Designing a Minibinder for Arsenate Reductase

How can a small protein grip a surface that mixes tiny nonpolar side chains with hydroxyls, amides and charges? This site on an arsenate reductase from Flavobacteriaceae offers alanines, a tyrosine and a proline among serines, glutamines, a lysine and an aspartate. A binder must cover the nonpolar groups without stranding the polar ones.

Target sequence: MGVIATNDREIKFYYSSVTSIGKQALAYVQASDKKIMEVDIAKTKVTGTQWAELANHLDLPLHKLIDTQHPDFIAAYGKDPDIEDPHDWLKLLGNCPQAFQRPILVNGHTAIQITSPSDVAAFLDTES

Starting binder, a 63-residue minibinder: SPFSRAIERAIRKAIRRSLLSLMTSFEQKRDEARASGAGNGELADIYDRIFEILFSLFEAIPV

Modelled complex:
Amino acid sequence: MGVIATNDREIKFYYSSVTSIGKQALAYVQASDKKIMEVDIAKTKVTGTQWAELANHLDLPLHKLIDTQHPDFIAAYGKDPDIEDPHDWLKLLGNCPQAFQRPILVNGHTAIQITSPSDVAAFLDTES
Amino acid sequence: SPFSRAIERAIRKAIRRSLLSLMTSFEQKRDEARASGAGNGELADIYDRIFEILFSLFEAIPV
């Protein structure tokens, strides 16, 4: 018996189920015929190391993963929270998953932030 | 019967795909209205609301 290597890259989709854009983007993910691992950051603990890896794939600083202008974030932490350590910004997502307003699609070393739900279909279509 | 459930799932899948196609169209119309300047804010809001209604219909159809 040999191992038949299927070299398909796992596609990962990071979203928040408590956001409209997260739920809408998920609709496009679930309609796809591709195998996609769904990670709901409102229900699954994502570590600071995992967040840092995502930011690196996106070529973004960590704080760009958070929508600090979201009303629920401001209600909880104020408009200009006094956060000195960039990694502490990401701890706030554990308490305010509503601030995760830009879901992330990852395919190997390629990653994008979703700003419109249909961007999911466009990203997946380029994987022919 | 298992056969009837398979047909029902196929129909639901087709409807859900049609709703996503419509959602994509109205999302594009919204974005185009926003990009064309100040006079089109209400039109963009109408398209955004249509998108939200279509998504509500999508959510009402089980997998």

All structures and binding outcomes here are predicted by computation, not measured in a laboratory. Every edit is to the binder, and each trial is compared with the best design so far.

Problem. Binder L20, in the first helix, packs against target A27 and Y28 and makes a backbone hydrogen bond to Y28. What does L20Y do?

Solution. The modelled interface deteriorates, with no reliable pose, and leucine stays. The rigid ring is probably too bulky for this spot.

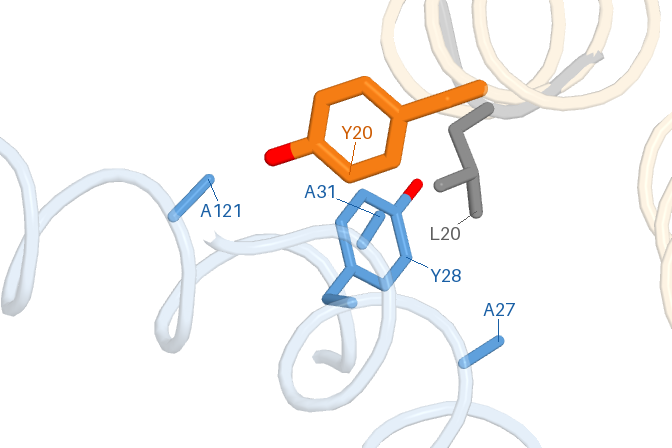
L20Y, overlaid on the earlier pose, with target A27, Y28, A31 and A121; close-ups show old side chains gray, new ones orange and target residues blue. Each close-up shows one of several predicted models, with close polar atoms joined by dashes; the text follows the consensus of the predictions, so the two can differ.

Problem. Binder D31 grazes target S116, while E52, in the second helix, hydrogen-bonds to target Q24. How does D31S+E52T fare?

Solution. Both edits are dropped, since the modelled interface deteriorates. No dependable pose emerges. The shorter side chains may fall short of their partners, though either edit could be responsible.

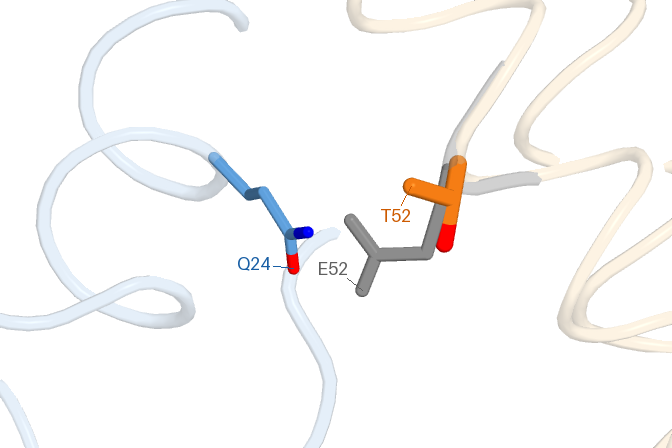
E52T with target Q24.

Problem. Binder R17 forms a salt bridge with target D33, and F58 rests on target A27. What follows from R17K+F58N?

Solution. The modelled interface improves, and both edits carry forward. K17 keeps the bridge, N58 only brushes target A27, and binder E27 loses some contact with target S116 and S118. These contacts do not explain the gain, but a ring at 58 seems dispensable.

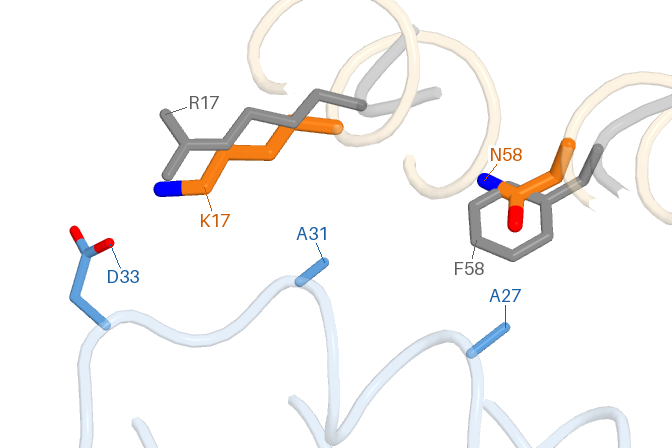
R17K+F58N with target A27, A31 and D33.

Problem. Binder K13 also pairs with target D33. Does K13R make a difference?

Solution. The modelled interface holds about level, so lysine stays. Arginine keeps the salt bridge, while binder M23 gains packing on target Y28 and E27 regains a bond to the target S118 backbone. Either positive side chain appears to serve.

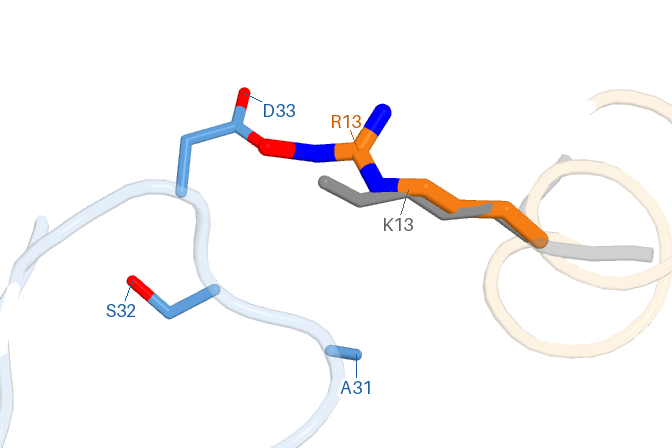
K13R with target A31, S32 and D33.

Problem. Binder K13 pairs with target D33, L20 packs on target A27 and Y28, E27 bonds to target S118, and F51 lies against target Q24 and P117. What about K13E+L20F+E27R+F51Y?

Solution. The modelled interface deteriorates sharply, and the set is discarded. No pose can be trusted. E13 would put like charges together and F20 repeats the bulk of tyrosine, but neither can be singled out.

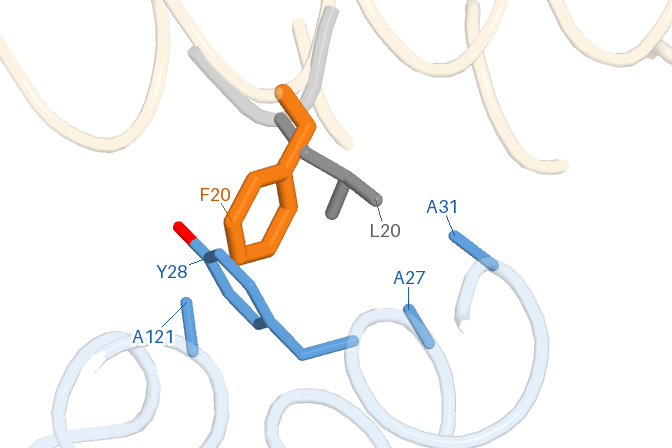
L20F, overlaid on the earlier pose, with target A27, Y28, A31 and A121.

Problem. Binder M23 lightly touches target Y28. What happens with M23I?

Solution. Methionine stays, because the modelled interface deteriorates. Isoleucine is just as marginal a contact, but binder T24 loses its backbone bond to target Y28, and F55 shifts from target K23 toward Y28 and P117. Branching near the backbone may disturb how the helix sits.

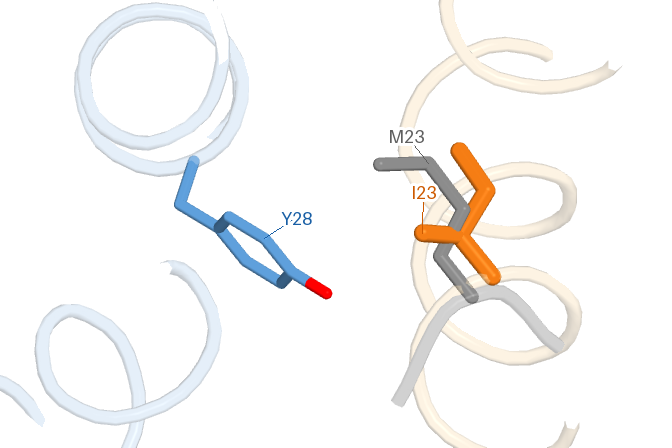
M23I with target Y28.

Problem. Binder E27 hydrogen-bonds to target S118. E27D keeps the charge and removes one methylene. What is the result?

Solution. The modelled interface improves, and D27 is adopted. It packs on target S118 and bonds to both its side chain and backbone. Binder R30 and D31 now bond to target S116 and M23 packs on target Y28, although the K13 bridge and L20 backbone bond lapse. The shorter acid probably lets the helix settle closer to the serines.

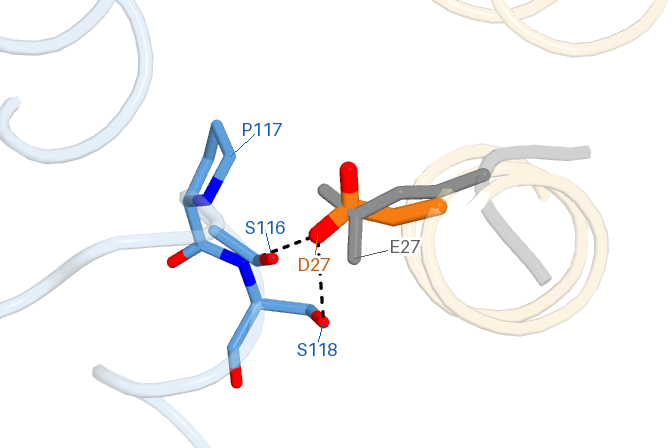
E27D with target S116, P117 and S118.

Problem. Binder L20 packs on target A27 and Y28, while V63, at the chain's end, has no lasting contact. How does L20V+V63R do?

Solution. The modelled interface deteriorates badly, and neither edit is kept. V20 adds packing on target A31, R63 meets target Q30, and binder K13 and K17 gain contacts around target D33. However, binder D27 loses its bond to the target S118 backbone, and R30 and D31 release target S116. Gains at one end seemingly cannot repay losses at the serines.

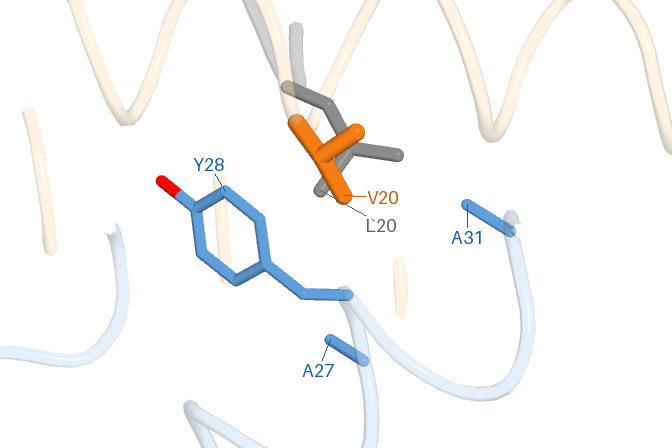
L20V with target A27, Y28 and A31.

Problem. Binder D31 bonds to target S116, while S18, L19 and the loop residue A38 make no steady contact. What does S18G+L19Y+D31N+A38P bring?

Solution. All four are retained, as the modelled interface improves. N31 keeps its bond, binder D27 adds one to target S116, and K13 and K17 regain bridges to target D33. A neutral amide may ease repulsion beside D27, but the other edits, though still out of contact, could also contribute.

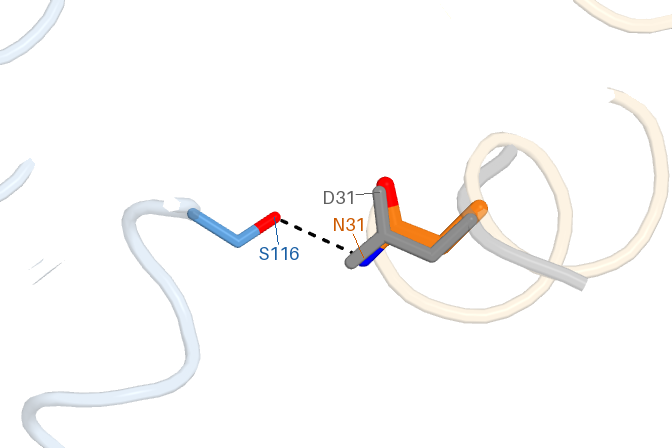
D31N with target S116.

Problem. Binder N31 bonds to target S116, F51 packs on target Q24 and P117, and N58 skims target A27. What comes of N31S+F51Y+N58Y?

Solution. The modelled interface deteriorates severely, leaving no credible pose, and the edits are abandoned. Serine may lack reach, or the hydroxyl of Y51 may be buried without a partner. Both appeared in earlier losing sets, but never alone.

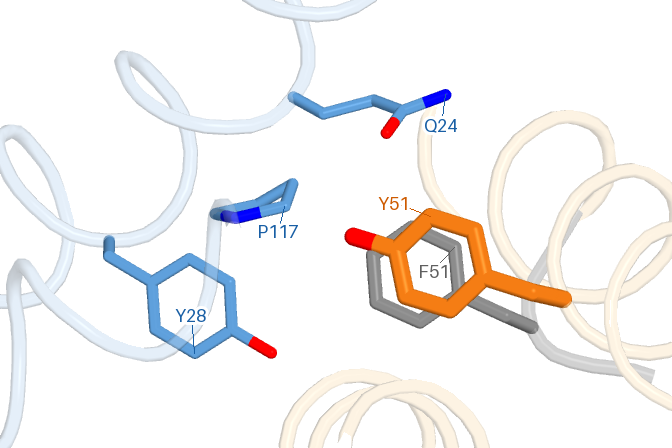
F51Y with target Q24, Y28 and P117.

Problem. Binder L20 sits on target A27 and Y28, while S25 and K29 have no regular target partner. What is the effect of L20V+S25I+K29R?

Solution. The modelled interface improves, making this the best design so far. V20 covers target A27, Y28 and A31. Binder K13 gains packing on target A31 and a bond to the target S32 backbone, and R16 bonds to the target Q30 backbone. I25 and R29 stay out of contact. Compact valine plausibly allows a closer approach. Its earlier setback may reflect V63R or the different background.

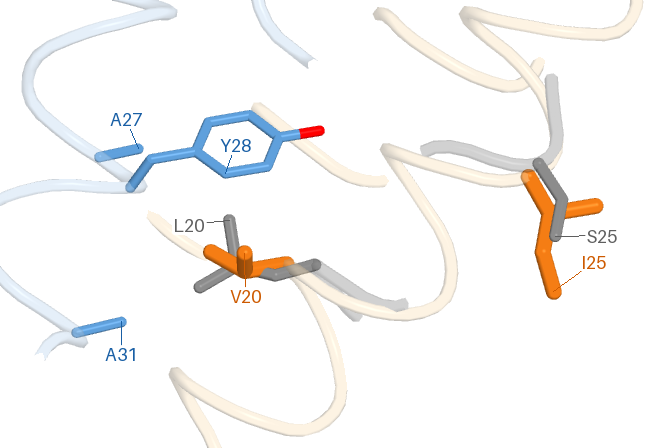
L20V+S25I with target A27, Y28 and A31.

Problem. Binder R16, R30 and E52 bond to target Q30, S116 and Q24 respectively, and V20 covers target A27, Y28 and A31. How does R16Y+V20H+R30Y+E52K perform?

Solution. The modelled interface deteriorates steeply, so nothing is kept. No convincing pose remains. Another ring at 20 fits the idea of limited room, although the altered hydrogen-bonding residues could matter as much.

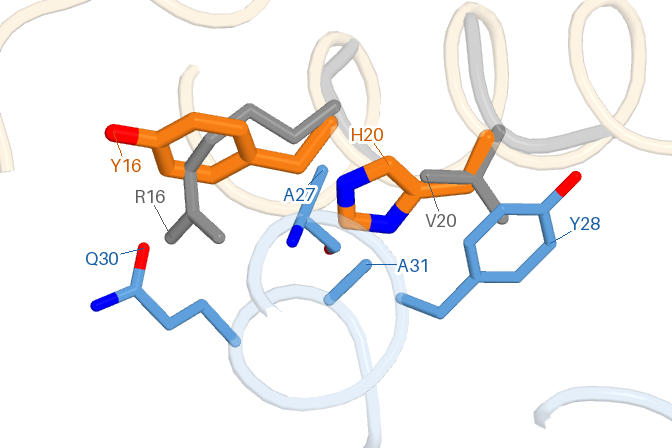
V20H+R16Y, overlaid on the earlier pose, with target A27, Y28, Q30 and A31.

Problem. Binder T24 bonds to target Y28 and packs on target S118, D27 bonds to target S116 and S118, and V63 grazes target Q30. What does T24I+D27Q+V63Q produce?

Solution. The set is rejected, with the modelled interface deteriorating greatly. I24 packs on target A27 and Y28 without hydrogen bonds, Q27 moves to target Q24, and Q63 finds no partner. Binder K13 also loses its bridge. Removing the hydroxyl and carboxylate probably lets the binder slide.

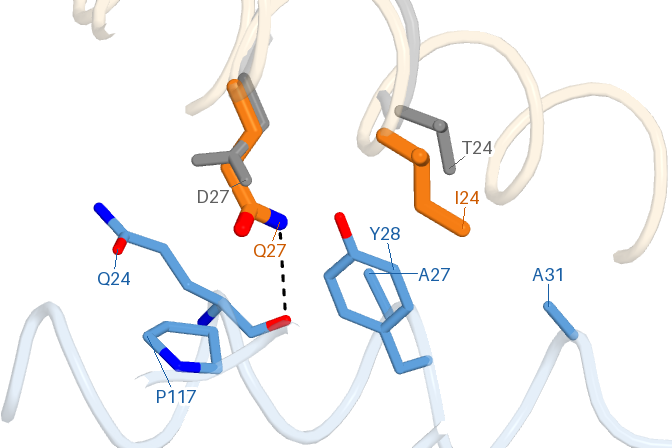
D27Q+T24I with target Q24, A27, Y28, A31 and P117, the old binder overlaid on the new pose.

Problem. Binder F55 spans target K23, Q24 and A27, while N58 and V63 just touch target A27 and Q30 respectively. What about F55W+N58Q+V63L?

Solution. The modelled interface deteriorates heavily, and these edits go no further. W55 retains only target A27, and Q58 and L63 make no steady contact. The larger ring may fit poorly where phenylalanine lay, though it is not tested alone.

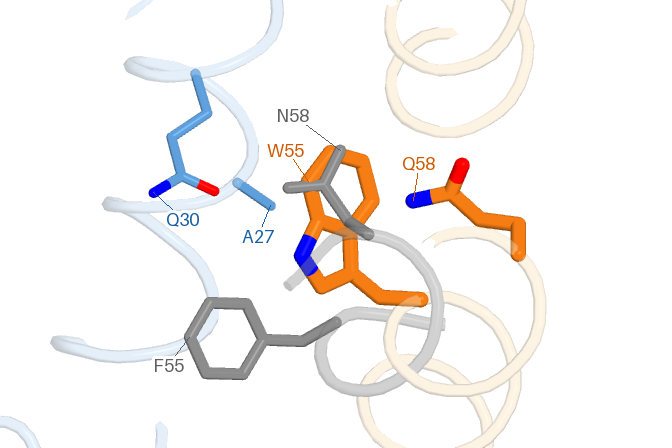
F55W+N58Q with target A27 and Q30, the old binder overlaid on the new pose.

Problem. Binder K13 and K17 pack on target A31 and pair with target D33, N31 bonds to target S116, and N58 brushes target A27. What follows from K13I+K17R+N31A+N58D?

Solution. Deterioration of the modelled interface is large, and the set is dropped. I13 and A31 of the binder lose contact, D58 remains marginal, and R17 engages target A31 but not D33. Arginine made that bridge in the starting design, so its failure here probably depends on context. Losing polar anchors at both ends likely accounts for the decline.

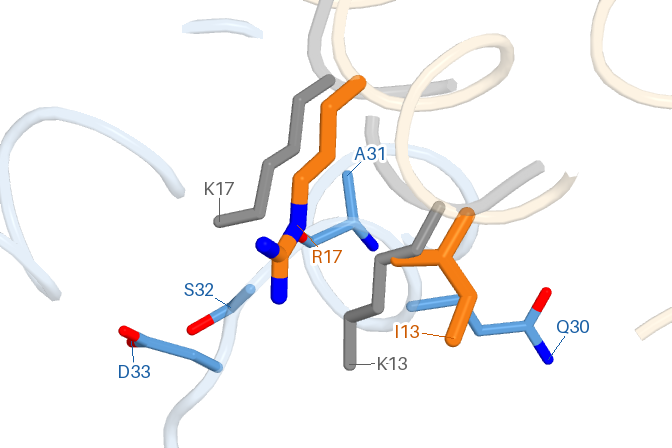
K17R+K13I with target Q30, A31, S32 and D33.

Problem. Binder K17 pairs with target D33, D27 bonds to target S116 and S118, and F55 covers target K23, Q24 and A27. How does K17L+D27N+F55H fare?

Solution. The modelled interface deteriorates drastically, and the previous design stands. No pose is dependable. Leucine cannot form a salt bridge, asparagine accepts hydrogen bonds less strongly than aspartate, and histidine is more polar than phenylalanine. Any of these could contribute.

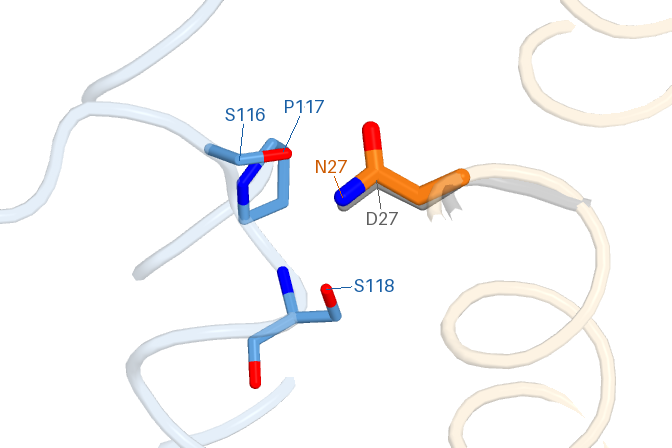
D27N, overlaid on the earlier pose, with target S116, P117 and S118.

Problem. Binder D27 packs on target S118 and bonds to it and to target S116. What does D27P do by itself?

Solution. Aspartate stays, for the modelled interface deteriorates by a wide margin. P27 merely packs on target Q24, while binder K13 loses its bridge and R16 its bond to target Q30. Proline removes the carboxylate and may also kink the helix, which would explain the distant losses.

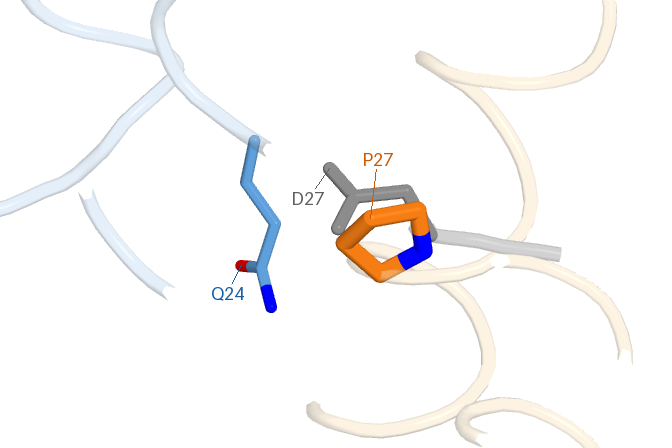
D27P with target Q24, the old binder overlaid on the new pose.

The best design overall carries R17K+S18G+L19Y+L20V+S25I+E27D+K29R+D31N+A38P+F58N. Its modelled interface is confidently placed and much improved over the start.

Final binder: SPFSRAIERAIRKAIRKGYVSLMTIFDQRRNEARASGPGNGELADIYDRIFEILFSLNEAIPV

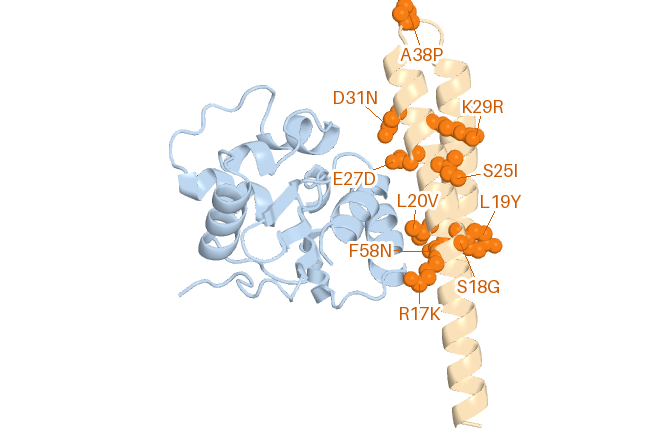
The final complex, with the target pale blue, the binder pale orange and side chains that differ from the start as orange spheres.

What does this target want? The predictions favor a first helix held by polar contacts at both ends. At one end, binder K13 and K17 offer positive charge to target D33, while R16 bonds to the target Q30 backbone. At the other, a short acid at binder 27 engages target S116 and S118, supported by hydrogen bonds from R30 and N31 to target S116. Aspartate at 27 is the only improvement isolated by a single edit.

Between these anchors, the predictions favor a compact nonpolar side chain at binder 20 over target A27, Y28 and A31, with flexible M23 and hydroxyl-bearing T24 against target Y28. On the second helix, they favor keeping F51 and F55 over the target surface around Q24, with E52 bonding to that glutamine.

They disfavor rings at binder 20, isoleucine at 23 and proline at 27. Less certainly, since the evidence comes from combined edits, they disfavor replacing the phenylalanines at 51 and 55, removing positive charge near target D33, or giving up hydrogen bonds to target S116 and S118 for packing elsewhere.